The target is a hemerythrin domain-containing protein from Moraxella, possibly a single domain of it.

Target sequence: MSQSDIFSTLIHHHDIQRKLCQDFQHAITQQDRPKAESAFIPLKNELEAHAAAEERHLYVPVMAFDDGLELSRHAIAEHHEMDEMMAVLSDGRTGDERFFKTAQELIDETCTI

Starting antibody Fv, with each chain numbered sequentially: VH: QVQLQQSGPGLVKPSGTLSLTCAVSGASSLSRALLSWVRQSPGRGLEWIGGIIYIVGTKYSPSLKSRVTMSVDQPKNQFSLHLTSVTAADTAVYYCARDIYPRSYWGQGTLVTVSS VL: DIQLTQSPSSLSVSVGDRVTITCRASQAIDNFLAWYQQKPGKAPKLLLYAASNLASGVPSRFSGSGSGTDFTLTISSLQPEDFATYYCQHTSSPSFFGGGTKVEIK

Folding the sequences together gives this model.
Amino acid sequence: MSQSDIFSTLIHHHDIQRKLCQDFQHAITQQDRPKAESAFIPLKNELEAHAAAEERHLYVPVMAFDDGLELSRHAIAEHHEMDEMMAVLSDGRTGDERFFKTAQELIDETCTI
Amino acid sequence: QVQLQQSGPGLVKPSGTLSLTCAVSGASSLSRALLSWVRQSPGRGLEWIGGIIYIVGTKYSPSLKSRVTMSVDQPKNQFSLHLTSVTAADTAVYYCARDIYPRSYWGQGTLVTVSS
Amino acid sequence: DIQLTQSPSSLSVSVGDRVTITCRASQAIDNFLAWYQQKPGKAPKLLLYAASNLASGVPSRFSGSGSGTDFTLTISSLQPEDFATYYCQHTSSPSFFGGGTKVEIK
């Protein structure tokens, strides 16, 4: 697979994630838990798919360079934090206050920082 | 919160190298973002120079590929542009951009003039 | 290379007018097209992505349509803050911009 195919594919995935993040943020801003839960499902699926692709790319270069090692450590830490937040949001027993706080943290981690 | 601050000389001699740096503050990582350089010359509008997705690599405009390099200094949260063998045609306002969904962040722009 | 042809290159309009700007790609680009607004002395601002989705904070009077080769940006009722230059961009690698459409107040 040429690098141009992968690069363009990832640009397209950024647009998909942008739409999903906007939908999720909108529901959170309205404090509409059912709508937020509904918007979260496709966002979760996309974030998990993106993280899996990043881990495959990280494993290939890790043995070669300091940059590869630094990238791997950073990406793995981000994925662990993201997984913890998504578990909170997926748990139907999570109270509204914790749900919306965690949802905003997920958006802040994945979309604005 | 997130800000892109550009730095670099605004005047470059013909045949020299244009060098610009974009420092990103308020962000913890550049790894998920599309980092790009775009320029704008009077009368020609916007022109994409190239882009970086940190974990994937770098792509350049076909028209500039032979003269351009871009790089990331991850510890400093910075990315840079180098354009060699410049001529008057390279006089433009240069912008850096960090696109991370749902937001797109742009630097303030740097006018670079190529003049003897 | 993909060429994006914008039309018109400029137009003079009044507040309240409906404005339509087109962008035509030299070959099919699916919906991988963005629209930007730029005011003098400022960096471009993303208006629309993936042809028809409004960026965060963009007023609903802006809309986009199209796929393949023919794309349209519409401002349903022009406001004083909307005079600017508008650019389309093929959001891929390599990427290309249209030549721009300058919207001037009459």
């Amino acid at each position: 697979m040429s690098q141009s195919d992968i690069f363009s594919t990832l640009i397209h995935h950024h647009d998909i994630q942008r739409k999903l993040c906007q939908d999720f943020q909108h529901a959170i801003t309205q404090q509409d838990r059912p709508k937020a839960e509904s918007a979260f499902i496709p966002l979760k699926n996309e974030l998990e798919a993106h993280a899996a692709a990043e881990e495959r790319h990280l494993y290939v270069p890790v043995m070669a360079f300091d940059d590869g090692l630094e990238l791997s450590r950073h990406a793995i830490a981000e994925h662990h934090e993201m997984d913890e937040m998504m578990a909170v949001l997926s748990d139907g027993r999570t109270g509204d206050e914790r749900f919306f706080k965690t949802a905003q943290e997920l958006i802040d981690e994945t979309c604005t920082i | 919160q997130v800000q892109l601050q550009q730095s670099g000389p605004g005047l470059v001699k013909p045949s020299g190298t244009l060098s610009l740096t974009c420092a990103v503050s308020g962000a913890s990582s550049l790894s998920r973002a599309l980092l790009s350089w775009v320029r704008q010359s009077p009368g020609r509008g916007l022109e994409w120079i190239g882009g970086i997705i940190y974990i994937v690599g770098t792509k350049y405009s076909p028209s500039l590929k032979s003269r351009v390099t871009m790089s990331v200094d991850q510890p400093k949260n910075q990315f840079s542009l180098h354009l060699t063998s410049v001529t008057a045609a390279d006089t433009a306002v240069y912008y850096c951009a960090r696109d991370i969904y749902p937001r797109s962040y742009w630097g303030q722009g740097t006018l670079v003039t190529v003049s003897s | 290379d993909i060429q994006l042809t914008q039309s018109p290159s400029s137009l003079s309009v009044s507040v309240g007018d409906r404005v339509t700007i087109t962008c035509r790609a030299s070959q099919a680009i699916d919906n991988f097209l963005a629209w930007y607004q730029q005011k003098p002395g400022k960096a471009p601002k993303l208006l629309l992505y993936a042809a028809s989705n409004l960026a965060s904070g963009v007023p609903s009077r802006f809309s986009g349509s199209g796929s393949g080769t023919d794309f349209t940006l519409t401002i349903s009722s022009l406001q004083p803050e909307d005079f600017a230059t508008y650019y389309c961009q093929h959001t891929s690698s390599p990427s290309f911009f249209g030549g721009g459409t300058k919207v001037e107040i009459k």

All structures and outcomes here are computed predictions, untested by experiment.

The first design changes heavy Tyr54 to Ile, heavy Val56 to Arg, heavy Arg103 to Asn and light Phe32 to Asn, and is predicted to bind more weakly than the starting antibody, which remains the incumbent. Heavy Val56 lies against target Ile6, Phe7 and Leu10, a hydrophobic patch likely to suit a charged arginine poorly. Heavy Tyr54 rests on target Leu71 and light Phe32 on target His12, while heavy Arg103 hardly reaches the target. The variant has no reliable pose, and no single substitution can be blamed.

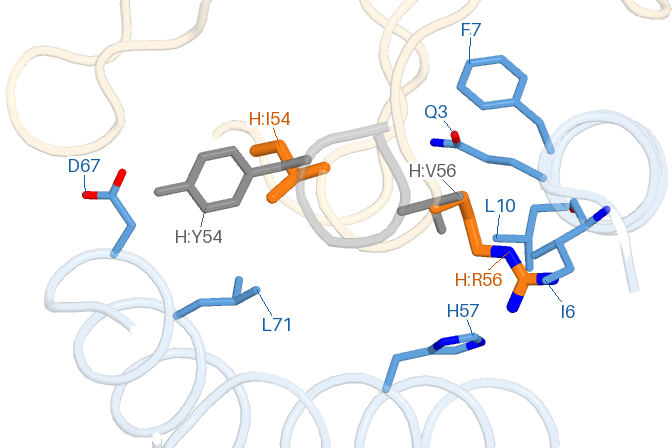
Heavy Val56 to Arg and Tyr54 to Ile, overlaid on the earlier pose near target Ile6, Phe7, Leu10 and Leu71, with old side chains gray, new ones orange and target residues blue. Throughout, dashed lines are the polar contacts of just the one model drawn; some don't hold up in repeat predictions, and the text doesn't count them.

Changing heavy Lys59 to Met and light Phe32 to Leu gives weaker predicted binding. The lysine lies along target Gln3, Ser4 and Phe7. Methionine keeps a long chain without the charge, and leucine lacks the flat ring that meets target His12. Either difference could matter, but the new complex is too uncertain to tell.

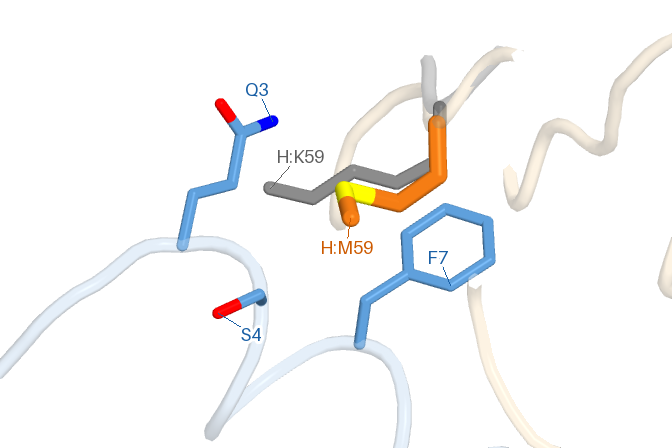
Heavy Lys59 to Met, overlaid on the earlier pose beside target Gln3, Ser4 and Phe7.

With heavy Arg32 to Asn alone, the design is predicted to bind more weakly. In the incumbent, this CDR-H1 arginine forms salt bridges with target Glu54 and Glu78. Asparagine is shorter and neutral, so it probably cannot replace them, though no dependable pose emerges to confirm this.

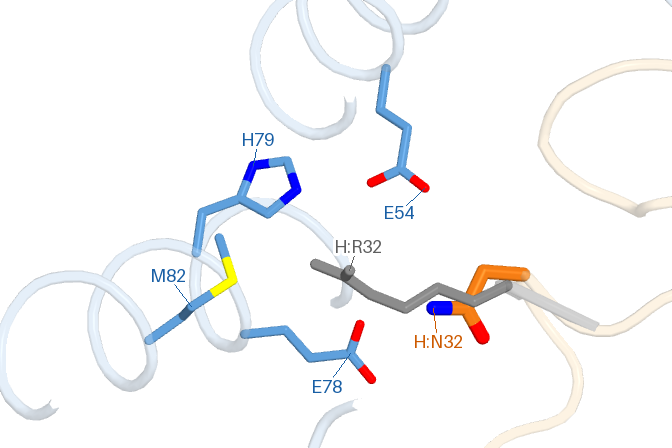
Heavy Arg32 to Asn, overlaid on the earlier pose near target Glu54 and Glu78.

Heavy Val56 to Gly with heavy Lys59 to Glu is expected to bind more weakly. Glycine removes the side chain covering target Ile6, Phe7 and Leu10 and makes CDR-H2 more flexible. Glutamate reverses the charge beside target Gln3 and Ser4. The variant cannot be placed with confidence, and the two effects remain entangled.

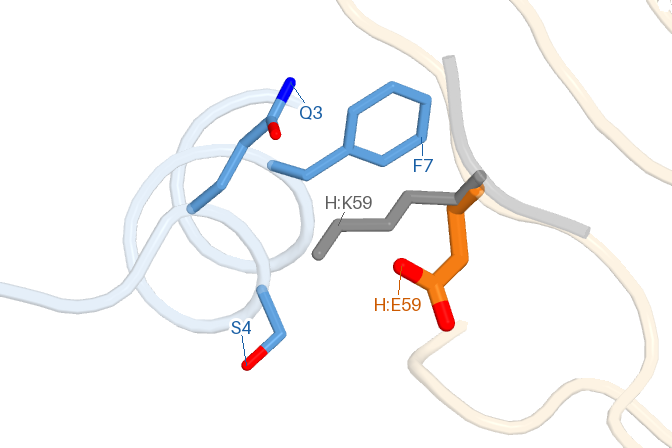
Heavy Lys59 to Glu, overlaid on the earlier pose beside target Gln3, Ser4 and Phe7.

Heavy Ile100 to Arg, in CDR-H3, is predicted to bind more tightly and becomes the incumbent. The isoleucine packs only against target Ile113. Arginine lies along target Thr112 and hydrogen-bonds to target Gln17 and the backbone of target Thr110, Cys111 and Ile113. The end of a helix exposes carbonyl oxygens, which plausibly suit a long, positive hydrogen-bond donor. Nearby, heavy Tyr101 trades packing on target Gln17 for Gln22, and heavy Pro102 loses target Cys111.

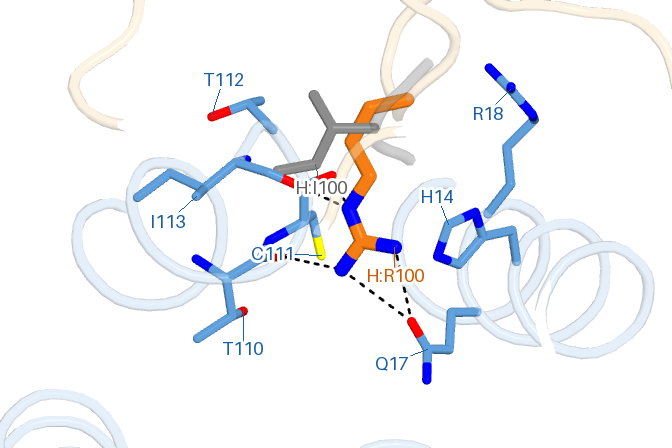
Heavy Ile100 to Arg, with target Gln17 and Thr110 through Ile113.

A design combining heavy Asp99 to Ile, heavy Arg100 to Lys, light Phe32 to Asn and light Ser92 to Gly is predicted to bind far more weakly. Isoleucine cannot keep the salt bridge from heavy Asp99 to target Arg18, and lysine offers fewer hydrogen-bonding groups than arginine. The light substitutions remove a ring against target His12 and a hydroxyl bonded to target Ser8 and His12. With no trustworthy pose, these remain only candidate causes.

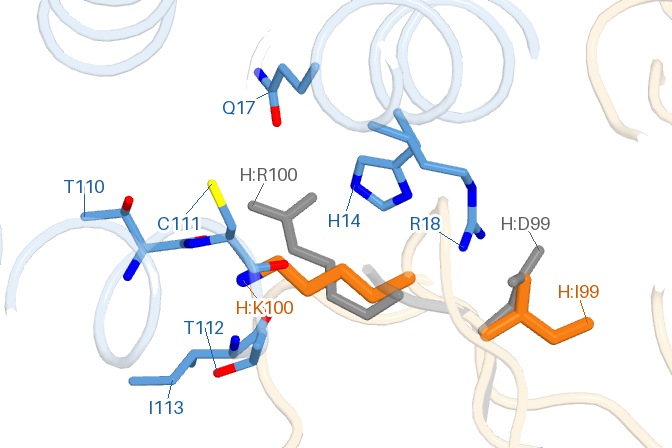
Heavy Arg100 to Lys and Asp99 to Ile, overlaid on the earlier pose near target Gln17, Arg18 and Thr110 through Ile113.

Pairing heavy Lys59 to Glu with heavy Pro102 to Val yields tighter predicted binding, and both are carried forward. Glutamate gives up the lysine's salt bridge to target Asp5 but hydrogen-bonds to target Gln3 and packs along target Gln3, Ser4 and Phe7. Valine packs against target Cys21 and Cys111 and makes a backbone-to-backbone hydrogen bond with the latter, perhaps using the amide hydrogen that proline lacks. Neither earns the credit alone, but the same glutamate appeared in a design predicted to be weaker, so its context evidently matters.

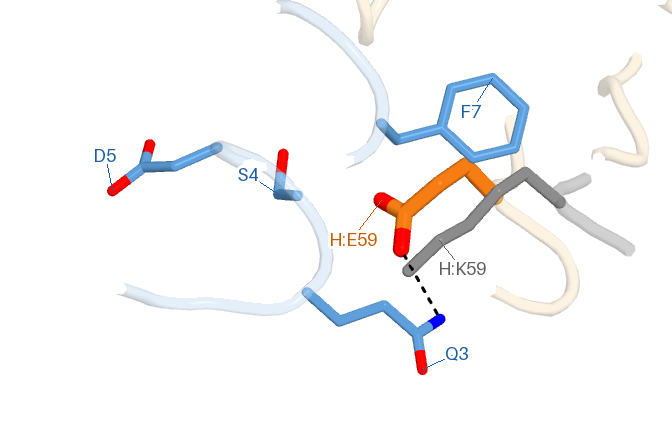
Heavy Lys59 to Glu, with target Gln3, Ser4, Asp5 and Phe7.

Light Ser92 to Tyr, by itself, is predicted to bind much more weakly. This CDR-L3 serine hydrogen-bonds to target His12, whereas tyrosine only packs against it. Light Thr91 gains contact with target Ile11, but distant heavy Tyr54 loses target Leu58. The site seems to prefer a small polar group, and the bulky ring may shift the whole antibody.

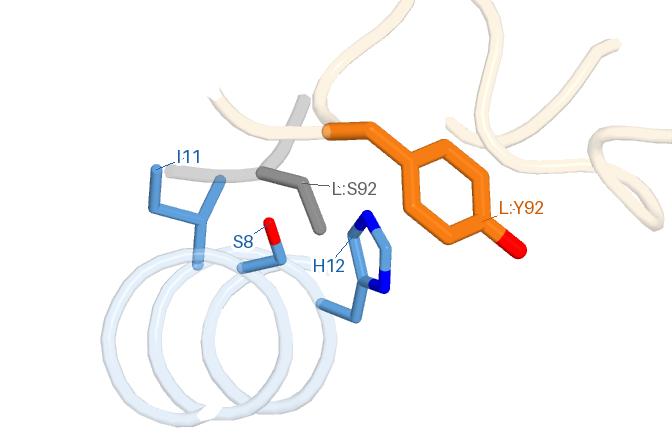
Light Ser92 to Tyr, with target Ser8, Ile11 and His12.

Predicted binding is far weaker with heavy Ile55 to Leu and heavy Val102 to Gly. The isoleucine packs against target Glu54 and Leu58, and leucine branches differently despite its equal size. Glycine strips away the side chain that meets target Cys21 and Cys111 and may loosen CDR-H3. No reliable pose is available to distinguish these explanations.

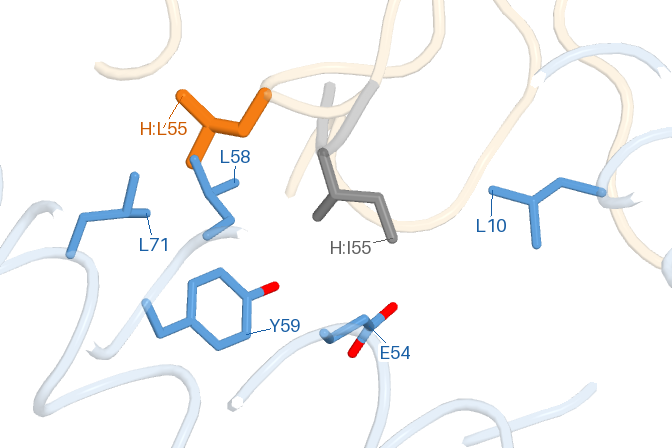
Heavy Ile55 to Leu, overlaid on the earlier pose near target Glu54 and Leu58.

Heavy Ala27 to Leu together with light Tyr49 to His is expected to bind much more weakly. The alanine only grazes target Ile113. The tyrosine, although a framework residue, lies across target Asp15, Arg18, Lys19 and Gln22, hydrogen-bonding to the Gln22 side chain and the Lys19 backbone. Histidine may be too short to do the same, but the variant's placement is uncertain and the leucine could also contribute.

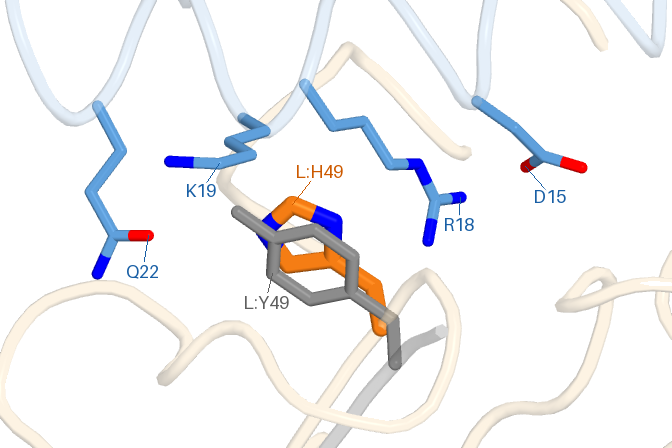
Light Tyr49 to His, with target Asp15, Arg18, Lys19 and Gln22.

When heavy Ile55 to Val accompanies light Tyr49 to Glu, the design is predicted to bind far more weakly and lacks a credible pose. Valine shortens the side chain that reaches target Glu54 and Leu58. Glutamate might seem a match for target Arg18 and Lys19, but it sacrifices the broad aromatic surface and brings negative charge near target Asp15.

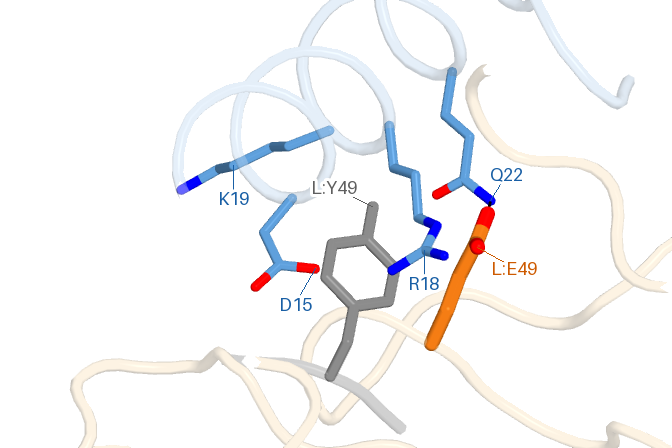
Light Tyr49 to Glu, with target Asp15, Arg18, Lys19 and Gln22.

Four heavy substitutions, Ser31 to Phe, Glu59 to Ser, Arg100 to His and Tyr101 to Ser, together give weaker predicted binding. Phenylalanine adds packing against target Tyr59, Leu71 and Ala75, but the other sites give up contacts. Heavy Ser59 retains only target Phe7, and heavy His100 engages only target Ile113. Heavy Tyr101 spans target His14, Gln17, Arg18, Cys21 and Cys111, whereas serine just packs on target Gln17 and bonds to the target Thr110 backbone. The new packing apparently cannot offset these losses.

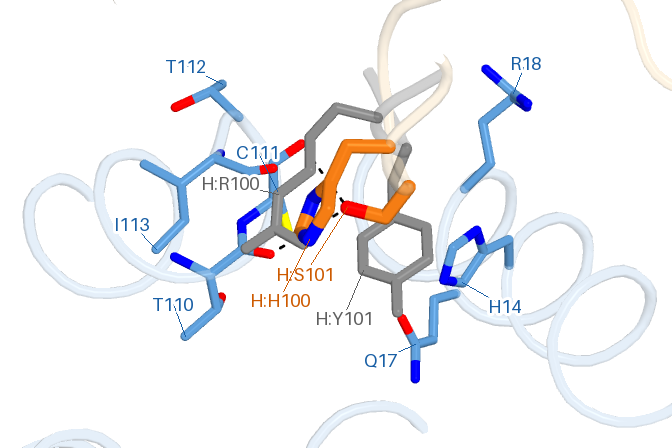
Heavy Tyr101 to Ser and Arg100 to His, with target His14, Gln17, Arg18 and Thr110 through Ile113.

Heavy Asp99 to Thr plus heavy Arg100 to Asn is predicted to bind much more weakly. The aspartate hydrogen-bonds to target His14 and forms a salt bridge with target Arg18, but threonine scarcely reaches either. Asparagine keeps target Ile113 and gains a backbone hydrogen bond to target His14, yet loses target Thr110 and Thr112. Heavy Tyr101 also loses target Cys21, suggesting that the two charged residues help seat the loop.

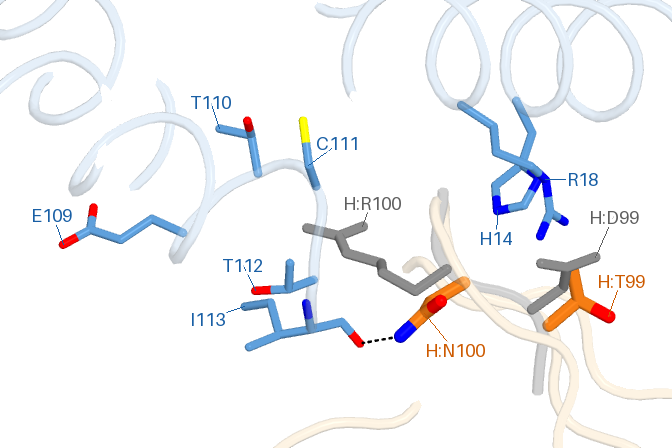
Heavy Arg100 to Asn and Asp99 to Thr, with target His14, Arg18 and Glu109 through Ile113.

Substituting heavy Asp99 to Leu and light Ser93 to Thr leads to far weaker predicted binding. Leucine resembles aspartate in shape but cannot pair with target Arg18. Threonine adds a methyl group where the serine fits against target Phe7 and bonds through its backbone to target Ser4 and Ser8. The pose is unreliable, but losing the charge pair would be consistent with the other Asp99 variants.

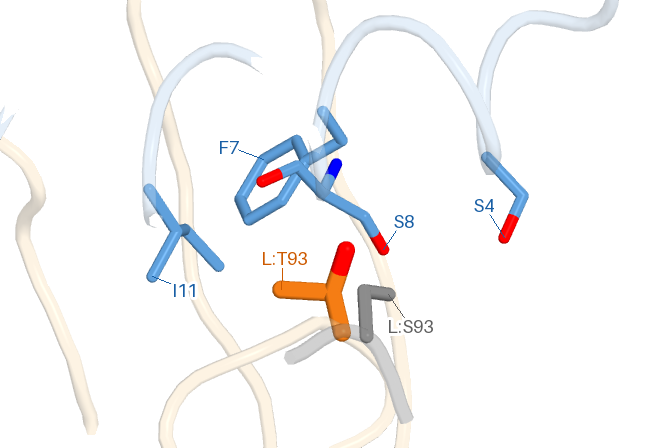
Light Ser93 to Thr, overlaid on the earlier pose near target Ser4, Phe7 and Ser8.

The design with heavy Ile55 to Pro and heavy Tyr101 to Ile is expected to bind far more weakly. Proline meets target Tyr59 and Leu71 instead of Glu54 and Leu58, and neighboring heavy Val56 loses target Gln3 and Ile6, as though CDR-H2 has been displaced. Isoleucine retains much of the tyrosine's packing but loses target Cys21, the hydrogen bond to target Gln17 and the backbone pairing with target Cys111. A branched chain may fill this site less well than a ring.

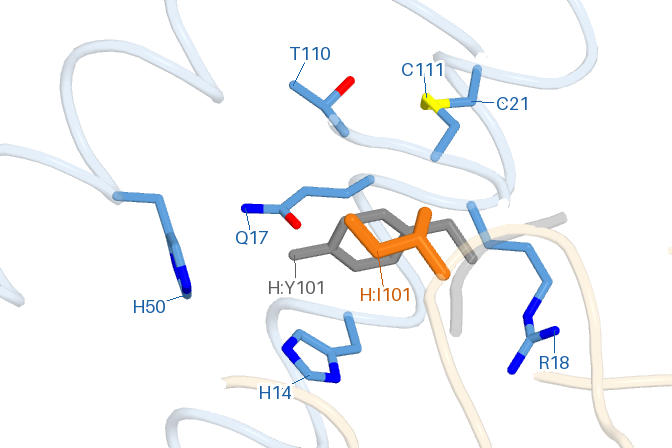
Heavy Tyr101 to Ile, with target His14, Gln17, Arg18, Cys21 and Cys111.

Heavy Leu34 to Ile with light Thr91 to Ile is predicted to bind much more weakly. Both keep their old contacts, with target Ile11 and His12 respectively, while heavy Ile34 adds target His14 and light Ile91 adds target Ile11. Elsewhere, hydrogen bonds disappear between light Leu54 and target Gln22 and between light Ser92 and target His12. These modest changes do not readily explain so large an effect.

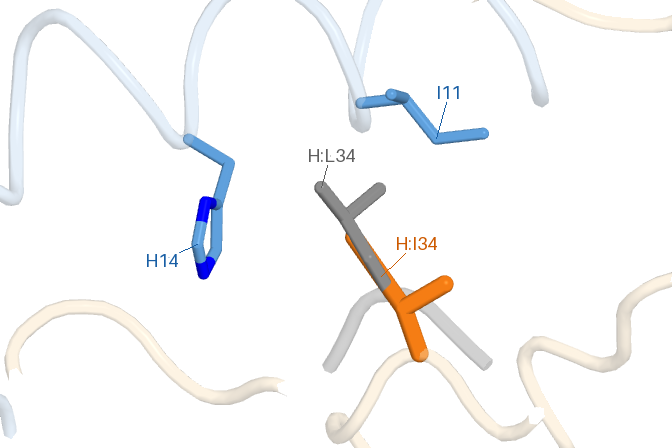
Heavy Leu34 to Ile, with target Ile11 and His14.

Combining heavy Gly57 to Val, heavy Tyr101 to Phe, light Ser56 to Asn and light Thr91 to Tyr gives tighter predicted binding and a new incumbent. Where glycine made little contact, valine covers target Ile6, Phe7 and Leu10, taking over Ile6 from heavy Val56. Phenylalanine preserves the tyrosine's packing and backbone bonds, so the hydroxyl seems dispensable. Its bond to target Gln17 goes, and heavy Arg32 now bonds there. Light Tyr91 packs on target Ile11 and, unlike the isoleucine tried earlier, also reaches and hydrogen-bonds to target Asp15. Light Asn56, like the serine, only brushes target Gln22. The valine and the new tyrosine are plausible contributors, though neither is tested alone.

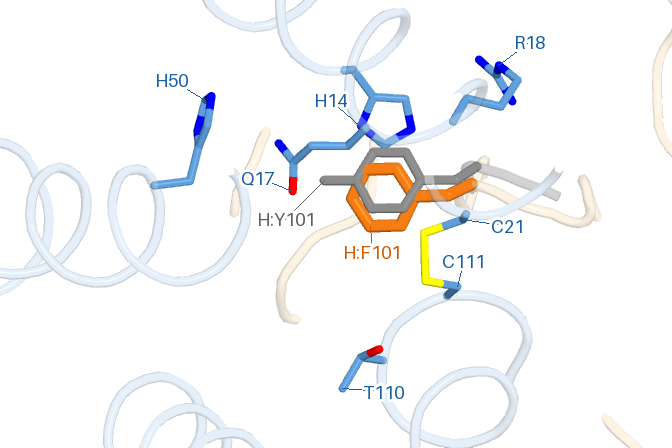
Heavy Tyr101 to Phe, with target His14, Gln17, Arg18, Cys21 and Cys111.

Heavy Ser28 to Gly, heavy Arg98 to His, heavy Asp99 to Trp and light Tyr49 to Ile together are predicted to bind far more weakly. The serine is peripheral, but heavy Arg98 bonds to the target Ile113 backbone, and heavy Asp99 and light Tyr49 both engage target Arg18. Tryptophan cannot form the salt bridge, nor isoleucine the tyrosine's hydrogen bonds. No dependable pose shows which loss matters most.

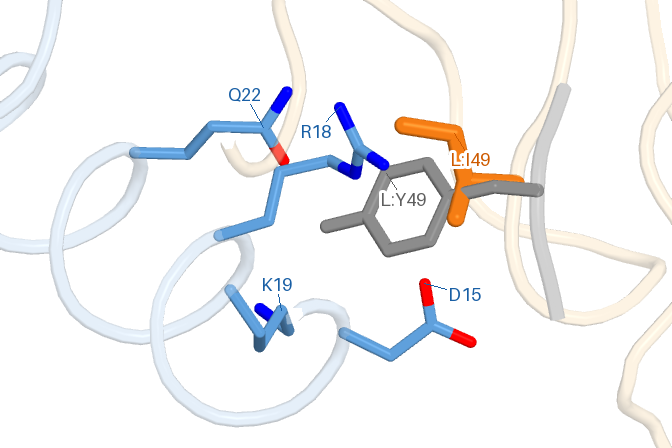
Light Tyr49 to Ile, overlaid on the earlier pose near target Asp15, Arg18, Lys19 and Gln22.

The best design overall carries heavy Val57, Glu59, Arg100, Phe101 and Val102 with light Asn56 and Tyr91. It has a confidently modelled interface and is predicted to bind far more tightly than the starting antibody.

Final sequence: VH: QVQLQQSGPGLVKPSGTLSLTCAVSGASSLSRALLSWVRQSPGRGLEWIGGIIYIVVTEYSPSLKSRVTMSVDQPKNQFSLHLTSVTAADTAVYYCARDRFVRSYWGQGTLVTVSS VL: DIQLTQSPSSLSVSVGDRVTITCRASQAIDNFLAWYQQKPGKAPKLLLYAASNLANGVPSRFSGSGSGTDFTLTISSLQPEDFATYYCQHYSSPSFFGGGTKVEIK

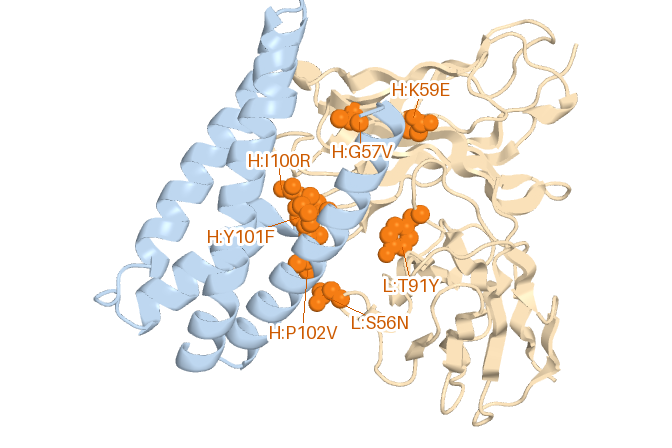
The final complex, with the target pale blue, the binder pale orange and side chains that differ from the start as orange spheres.

The predictions favor hydrophobic side chains at heavy 34, 53 and 57 to cover target Ile6, Phe7, Leu10 and Ile11, with heavy Ile55 and Val56 retained beside target Leu71, Leu58 and Tyr59. In CDR-H3 they favor an acid at heavy 99 for target Arg18, arginine at 100 for the target's C-terminal backbone, an aromatic ring at 101 between target His14 and Cys111, and valine at 102 against target Cys21 and Cys111. Arginine is also preferred at heavy 32, although its partners shift to target Gln17 and Thr110. On the light chain, they favor Phe32 against target His12, tyrosines at 49 and 91 along the helix from target Ile11 to Gln22, and small serines at 92 and 93 near target Ser8.

The clearest things to avoid, each tested alone, are asparagine at heavy 32 and a bulky tyrosine at light 92. Every design that replaces heavy Ile55, Asp99 or Arg100, or light Phe32 or Tyr49, is also predicted to bind more weakly, although those warnings come from combined substitutions and are less certain for any one position.